# Designing a nanobody against a clostridial YozE SAM-like protein

The target is a YozE SAM-like domain-containing protein from Clostridium, possibly a single domain of it.

Target sequence: MNRIILVDEKTTFRQWIVKSYLDNNPRGDLARDVLKDVNFPNTHDYSEMVDYLRYKKACKEAMDVFRSSYRTFAKLKGLD

Starting nanobody, numbered sequentially along the chain: EVQLVESGGGLVQAGGSLRLSCVASGITIKNKLLAWYRQPPGNERDWVATIQNENTLYADSVKGRFTVSRDNAKNTLYLQMNSLEPEDTATYYCWDFNNDIWGQGTLVTVSS

Co-folded model of the target and the binder:
Amino acid sequence: MNRIILVDEKTTFRQWIVKSYLDNNPRGDLARDVLKDVNFPNTHDYSEMVDYLRYKKACKEAMDVFRSSYRTFAKLKGLD
Amino acid sequence: EVQLVESGGGLVQAGGSLRLSCVASGITIKNKLLAWYRQPPGNERDWVATIQNENTLYADSVKGRFTVSRDNAKNTLYLQMNSLEPEDTATYYCWDFNNDIWGQGTLVTVSS
Repeated sequence: MNRIILVDEKTTFRQWIVKSYLDNNPRGDLARDVLKDVNFPNTHDYSEMVDYLRYKKACKEAMDVFRSSYRTFAKLKGLD
Repeated sequence: EVQLVESGGGLVQAGGSLRLSCVASGITIKNKLLAWYRQPPGNERDWVATIQNENTLYADSVKGRFTVSRDNAKNTLYLQMNSLEPEDTATYYCWDFNNDIWGQGTLVTVSS
């Protein structure tokens, strides 16, 4: 079942991604990681989140999941 | 104005139980993604449990001992804590992910 989530313009990536916390897939893994890390940036700035993940030494797989998930998030907000 | 107020904390012996409450005002908690976190003395806040509707998820350290629930009519989130251990000592907070709002916290102290 596809779950379509309308994303309000003010919703940040952090607020959006944690809603996937039950998904049994890589996006769900990211959601659970973000839940556990209260310091994950609550920001609209993509670069700030990338910098944070590099600071935390996220592996290539985690970075790939973040970029893919962000692309989906941006589509749902009408961003490219 | 949105507020979250935690209560129910206190001193309890190891093996004991406590039930924490988080009363929300200014929002309706129905369908909201809500969570409990805790901050042990001198440490960072740790995630404890998350609930949205009937769906729950627990940190491994509390799984099987803690139960998160809510009462939509009372606009209240609960954390039932059983088989408490000294390592559970912390200030417990509820958090509303949609509004990025924390409560003031309620202190739980578990003595050995």

Nothing was measured: all structures and effects on binding are model predictions.

## CDR2 and CDR1 around target Tyr21

Trial 1. Nanobody Ile51 grazes target Tyr21, and Leu57 packs against target Tyr21 and Arg32. What does I51L + L57E do?

Prediction: The pair is predicted to weaken binding, and the starting sequence remains the working design. No reliable pose emerges. Glutamate may be a poor substitute for leucine against an aromatic ring, though I51L could contribute.

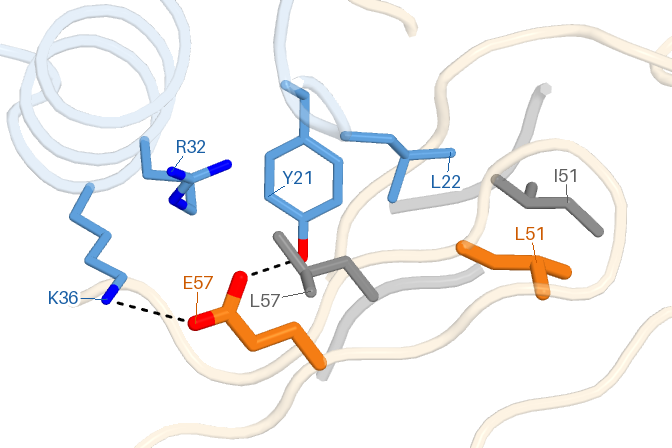
I51L + L57E near target Tyr21, Leu22, Arg32 and Lys36, with old side chains gray, new ones orange and target residues blue. In every panel, a dashed line is a polar contact in that particular model; some don't hold up in repeat predictions, and the text doesn't count them.

Trial 2. Gln52 and Asn55 both hydrogen-bond through their backbones to target Tyr21, and Asn55 also touches target Leu22. How does Q52W + N55R fare?

Prediction: The predicted effect is positive, and both mutations are kept. Those contacts survive, while Trp52 adds packing against target Lys19 and Tyr21. Nanobody Leu57 and Trp95 also reach target Leu22 and Val38, respectively. The broad tryptophan ring plausibly buries more surface, but neither mutation is tested alone.

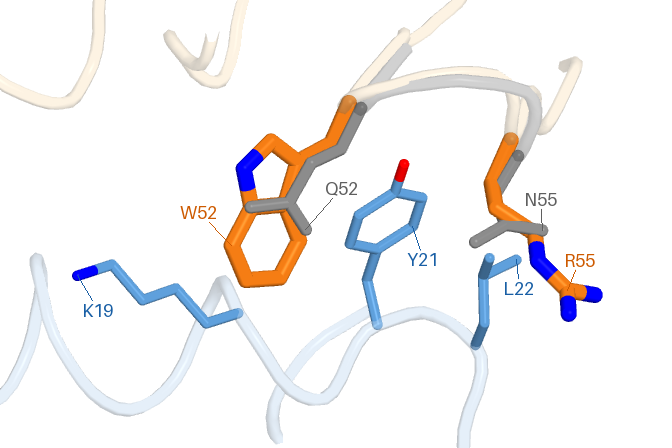
Q52W + N55R beside target Lys19, Tyr21 and Leu22.

Trial 3. Leu33 in CDR1 rests on target Val18, Lys19 and Tyr21, while Thr56 only brushes target Leu22. What follows from L33V + T56R?

Prediction: Predicted binding is about the same, so neither is adopted. The shorter Val33 loses target Tyr21, and Arg56 stays peripheral. New packing by nanobody Thr50 and Asp100 may compensate.

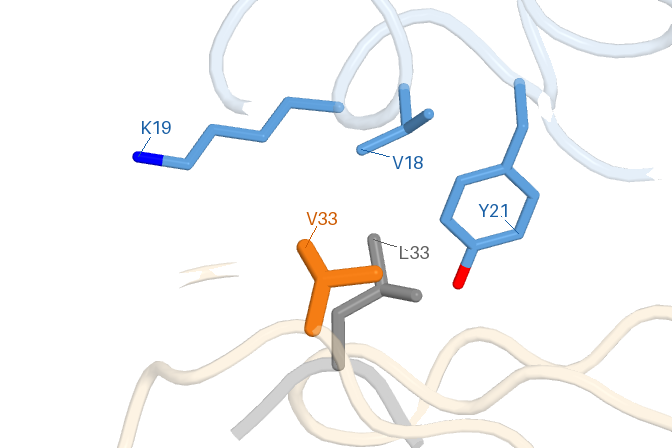
L33V with target Val18, Lys19 and Tyr21.

Trial 4. Starting from those same contacts of Leu33 and Thr56, what about L33M + T56I?

Prediction: Again the predicted effect is neutral, and the working design stands. Met33 keeps all three of leucine's partners, Ile56 makes only glancing contact, and nanobody Trp95 loses target Val38. Position 33 seems to tolerate several nonpolar shapes.

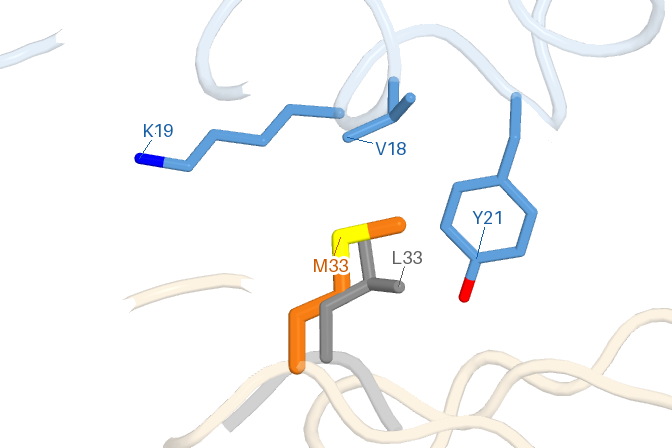
L33M with target Val18, Lys19 and Tyr21.

## The CDR2 and CDR3 contact patches

Trial 5. Leu57 lies against target Tyr21, Leu22 and Arg32. Asp100 forms a salt bridge with target Arg14 and a hydrogen bond with target Asn42. What is the effect of L57V + D100K?

Prediction: The predicted effect is strongly negative, and both are dropped. The model cannot place the nanobody with confidence. Valine shortens a packing side chain and lysine puts positive charge near target Arg14, so either could be responsible.

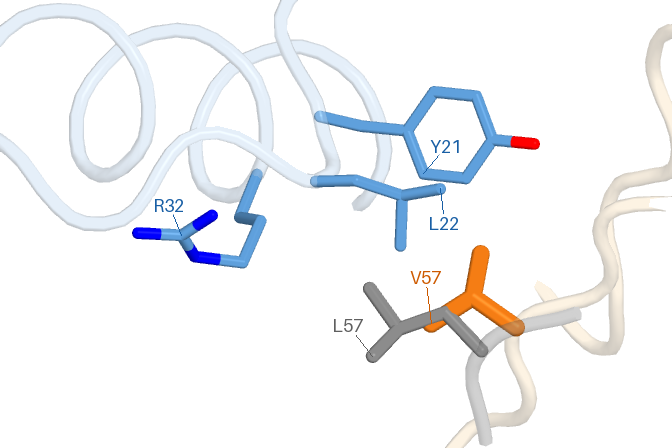
L57V near target Tyr21, Leu22 and Arg32.

Trial 6. Leu57 has the same three partners, and Phe97 packs on target Val18 and Leu35. How does L57Q + F97H compare?

Prediction: It is predicted to weaken binding greatly and is discarded. There is no dependable pose to inspect, but making two nonpolar contacts more polar at once may cost too much packing.

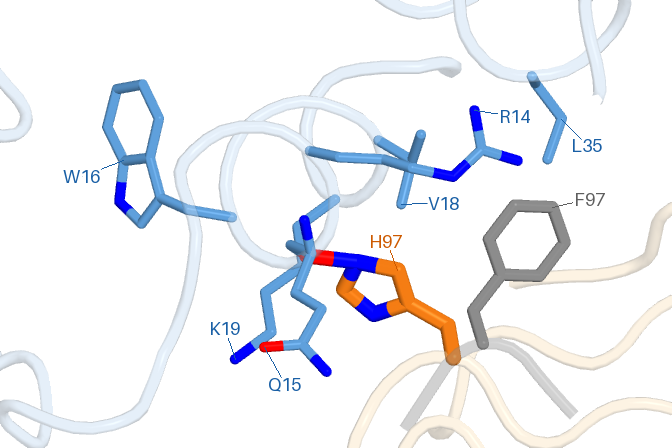
F97H near target Arg14, Gln15, Trp16, Val18, Lys19 and Leu35.

Trial 7. Ile51 skims target Tyr21, and Leu57 covers target Tyr21, Leu22 and Arg32. What happens with I51F + L57N?

Prediction: A large negative predicted effect rules the pair out, with the pose again uncertain. Asparagine is close to leucine in size but polar, which may spoil the packing. The bulky Phe51 could also disturb the loop.

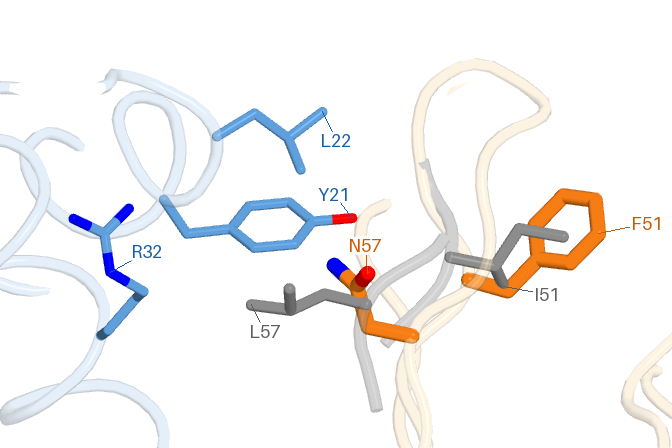
I51F + L57N near target Tyr21, Leu22 and Arg32.

Trial 8. Ile51 is marginal at target Tyr21, as is Asn98 at target Gln15 and Lys19. What does I51V + N98D bring?

Prediction: Predicted binding hardly changes, and neither is kept. Val51 stays marginal, while Asp98 gains a backbone hydrogen bond to target Gln15 and a salt bridge with target Lys19. Nanobody Thr50 gains target Leu35, and Leu33 loses target Tyr21. Surface salt bridges compete with water, which may limit the benefit.

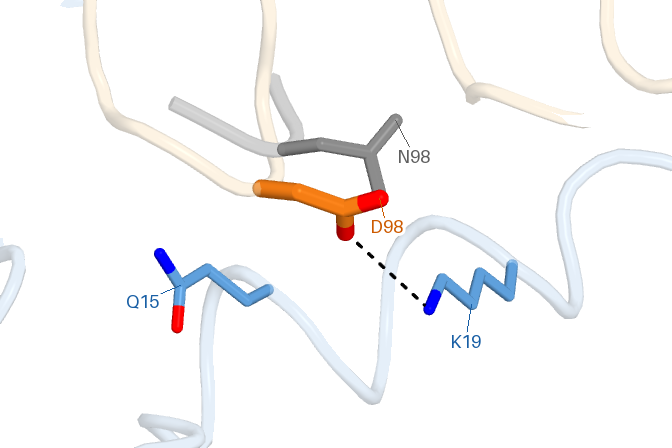
N98D beside target Gln15 and Lys19.

## CDR3 near target Gln15 and Asn42

Trial 9. Asn53 has no lasting target contact, whereas Asp100 pairs with target Arg14 and hydrogen-bonds to target Asn42. What is the result of N53D + D100L?

Prediction: The pair is predicted to strengthen binding and joins the working design. Asp53 still has no steady partner, and Leu100 packs on target Gln15 and Asn42. The salt bridge goes, as does packing by nanobody Trp95 and Trp102 against the target. The contacts do not readily explain the gain.

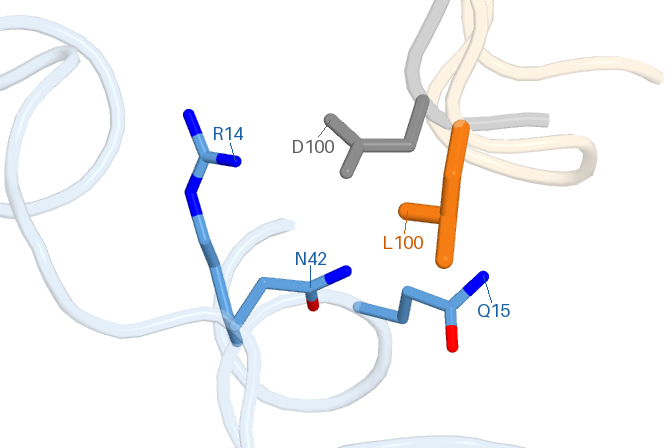
D100L with target Arg14, Gln15 and Asn42.

Trial 10. Leu100 now sits against target Gln15 and Asn42. What does L100A do by itself?

Prediction: Its predicted effect is strongly negative, so leucine stays. Ala100 scarcely reaches either residue, suggesting that this position needs enough length to meet the target.

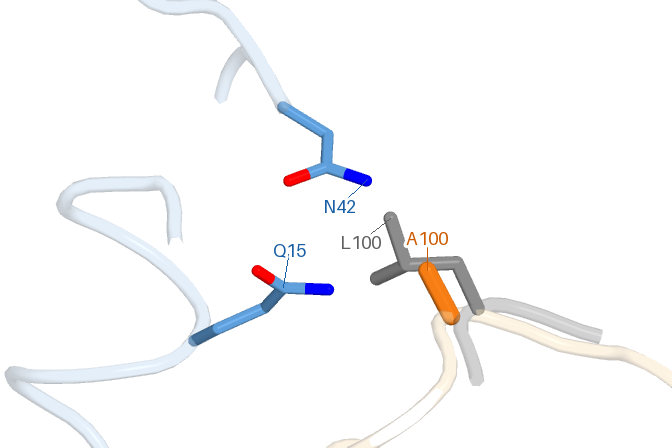
L100A with target Gln15 and Asn42.

Trial 11. Arg55 has a backbone hydrogen bond to target Tyr21 and packs on target Leu22, while Leu100 touches target Gln15 and Asn42. How does R55G + L100F fare?

Prediction: These mutations are predicted to weaken binding sharply and are set aside. No trustworthy pose results. Glycine may loosen CDR2, or phenylalanine may be too bulky for its site.

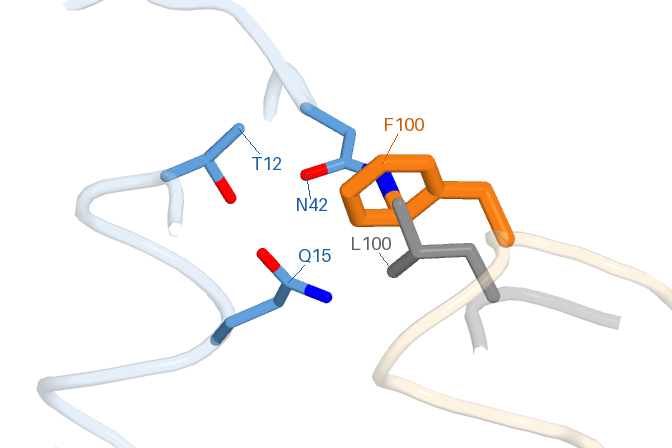
L100F near target Thr12, Gln15 and Asn42.

Trial 12. Phe97 packs on target Val18 and Leu35, and its backbone hydrogen-bonds to target Gln15. What comes of F97N?

Prediction: The predicted effect is positive, and Asn97 is carried forward. It gives up the ring's packing but keeps the backbone bond, packs on target Gln15 and hydrogen-bonds to that residue's backbone. A well-placed amide apparently outweighs the lost nonpolar contact.

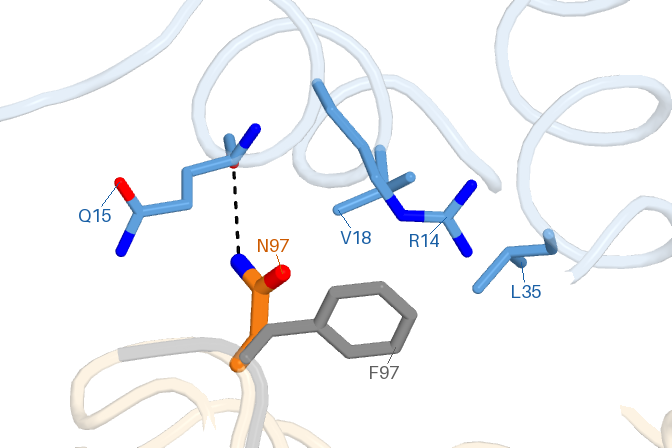
F97N with target Arg14, Gln15, Val18 and Leu35.

## The Tyr21 and Gln15 sides of the target

Trial 13. Thr50 packs against target Tyr21. What is the effect of T50S?

Prediction: This mutation is predicted to weaken binding greatly, so threonine stays. Ser50 still touches target Tyr21, leaving the loss unexplained by contacts. Threonine's extra methyl may fill space or steady the strand.

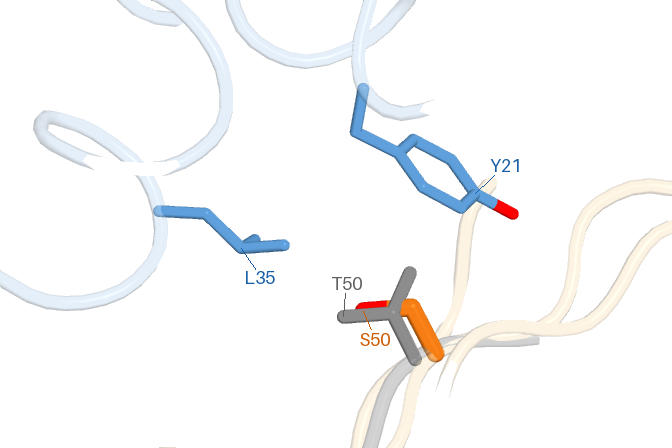
T50S near target Tyr21 and Leu35.

Trial 14. Asp53 has no steady partner, while Asn97 packs on and hydrogen-bonds to target Gln15. What about D53N + N97D?

Prediction: The predicted effect is strongly negative, and both are rejected. The pose becomes uncertain. Unlike asparagine, charged aspartate cannot donate a side-chain hydrogen bond to a backbone carbonyl, a plausible cause, though losing Asp53 may also matter.

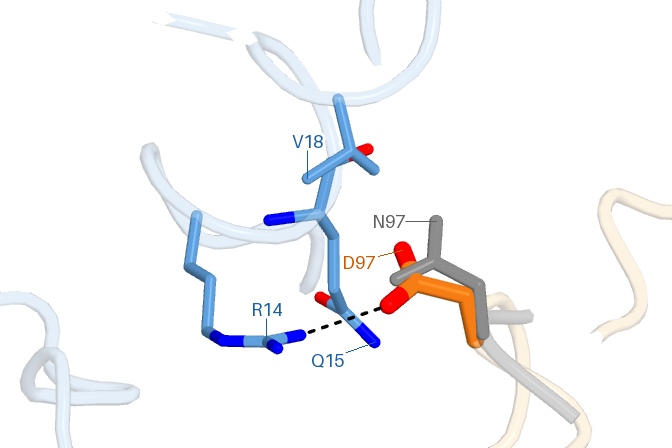
N97D near target Arg14, Gln15 and Val18.

Trial 15. Arg55 contacts target Tyr21 and Leu22, and Leu57 packs on both plus target Arg32. What follows from R55G + L57R?

Prediction: The pair is predicted to weaken binding severely and is not kept. No convincing pose is found. Arg57 could repel target Arg32, while Gly55 removes a side chain that meets target Leu22.

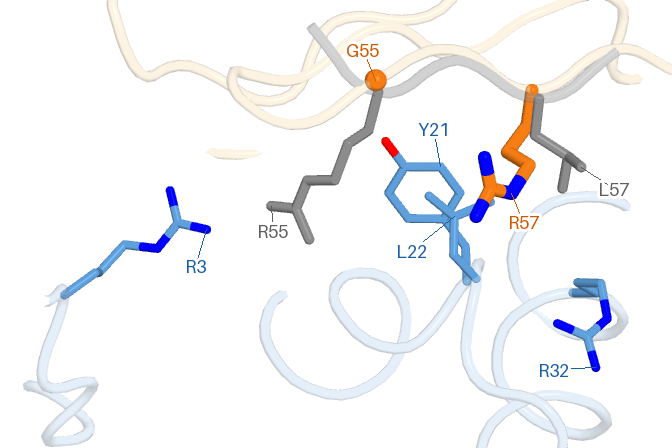
R55G + L57R, laid onto the working design's pose, near target Arg3, Tyr21, Leu22 and Arg32.

Trial 16. Arg55 hydrogen-bonds to target Tyr21 and touches target Leu22, and Asn97 engages target Gln15. How does R55P + N97T compare?

Prediction: With a large negative predicted effect, it leaves the working design in place. Pro55 keeps its packing but, having no backbone NH, loses the hydrogen bond. Thr97 retains only its backbone bond to target Gln15. New contacts from nanobody Thr50 and Asp53 seem unable to repay these losses.

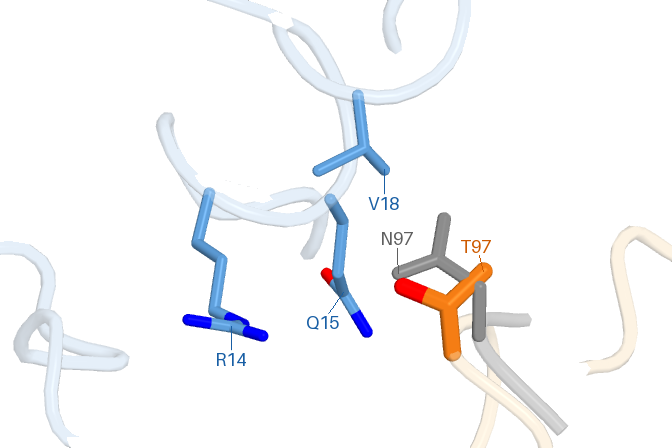
N97T with target Arg14, Gln15 and Val18.

Trial 17. Asn98 hydrogen-bonds through its backbone to target Gln15, and Leu100 packs on target Gln15 and Asn42. What does N98E + L100D do?

Prediction: The pair is predicted to strengthen binding, and both are adopted. Glu98 keeps the backbone bond, and Asp100 hydrogen-bonds to target Asn42 without regaining its salt bridge. Added negative charge may suit a surface bearing target Arg14 and Lys19, but the two contributions cannot be separated.

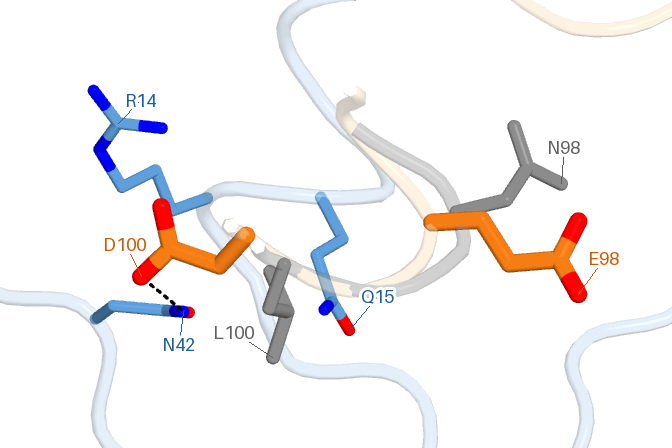
N98E + L100D with target Arg14, Gln15 and Asn42.

## What the target wants from a binder

The best design comes from trial 17 and carries Q52W + N53D + N55R + F97N + N98E. It has a confidently modelled interface and is predicted to bind far more strongly than the starting nanobody.

Final sequence: EVQLVESGGGLVQAGGSLRLSCVASGITIKNKLLAWYRQPPGNERDWVATIWDERTLYADSVKGRFTVSRDNAKNTLYLQMNSLEPEDTATYYCWDNENDIWGQGTLVTVSS

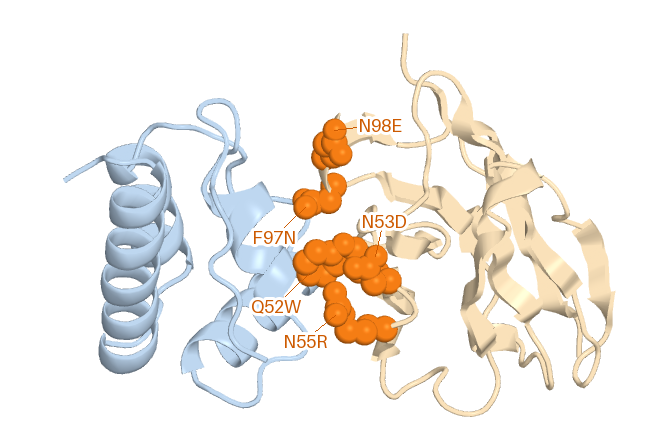
The final complex, with the target pale blue, the nanobody pale orange and side chains that differ from the start as orange spheres.

Around target Tyr21, the predictions favor close packing by nanobody Thr50, Trp52 and Leu57, plus backbone hydrogen bonds from positions 52 and 55. Position 33 accepts leucine, valine or methionine. Nanobody framework residues Tyr37, Arg45, Trp47 and Trp102, never varied, cover target Leu35, Lys36 and Val38.

In CDR3, the predictions favor asparagine at 97 to bond with target Gln15, and a side chain at 100 that reaches target Asn42, such as leucine or aspartate. Glu98 with Asp100 is the best pairing tried.

They disfavor trimming position 50 to serine or 100 to alanine. Replacing Leu57, or putting glycine or proline at 55, also looks risky, although each such mutation is tried only alongside another.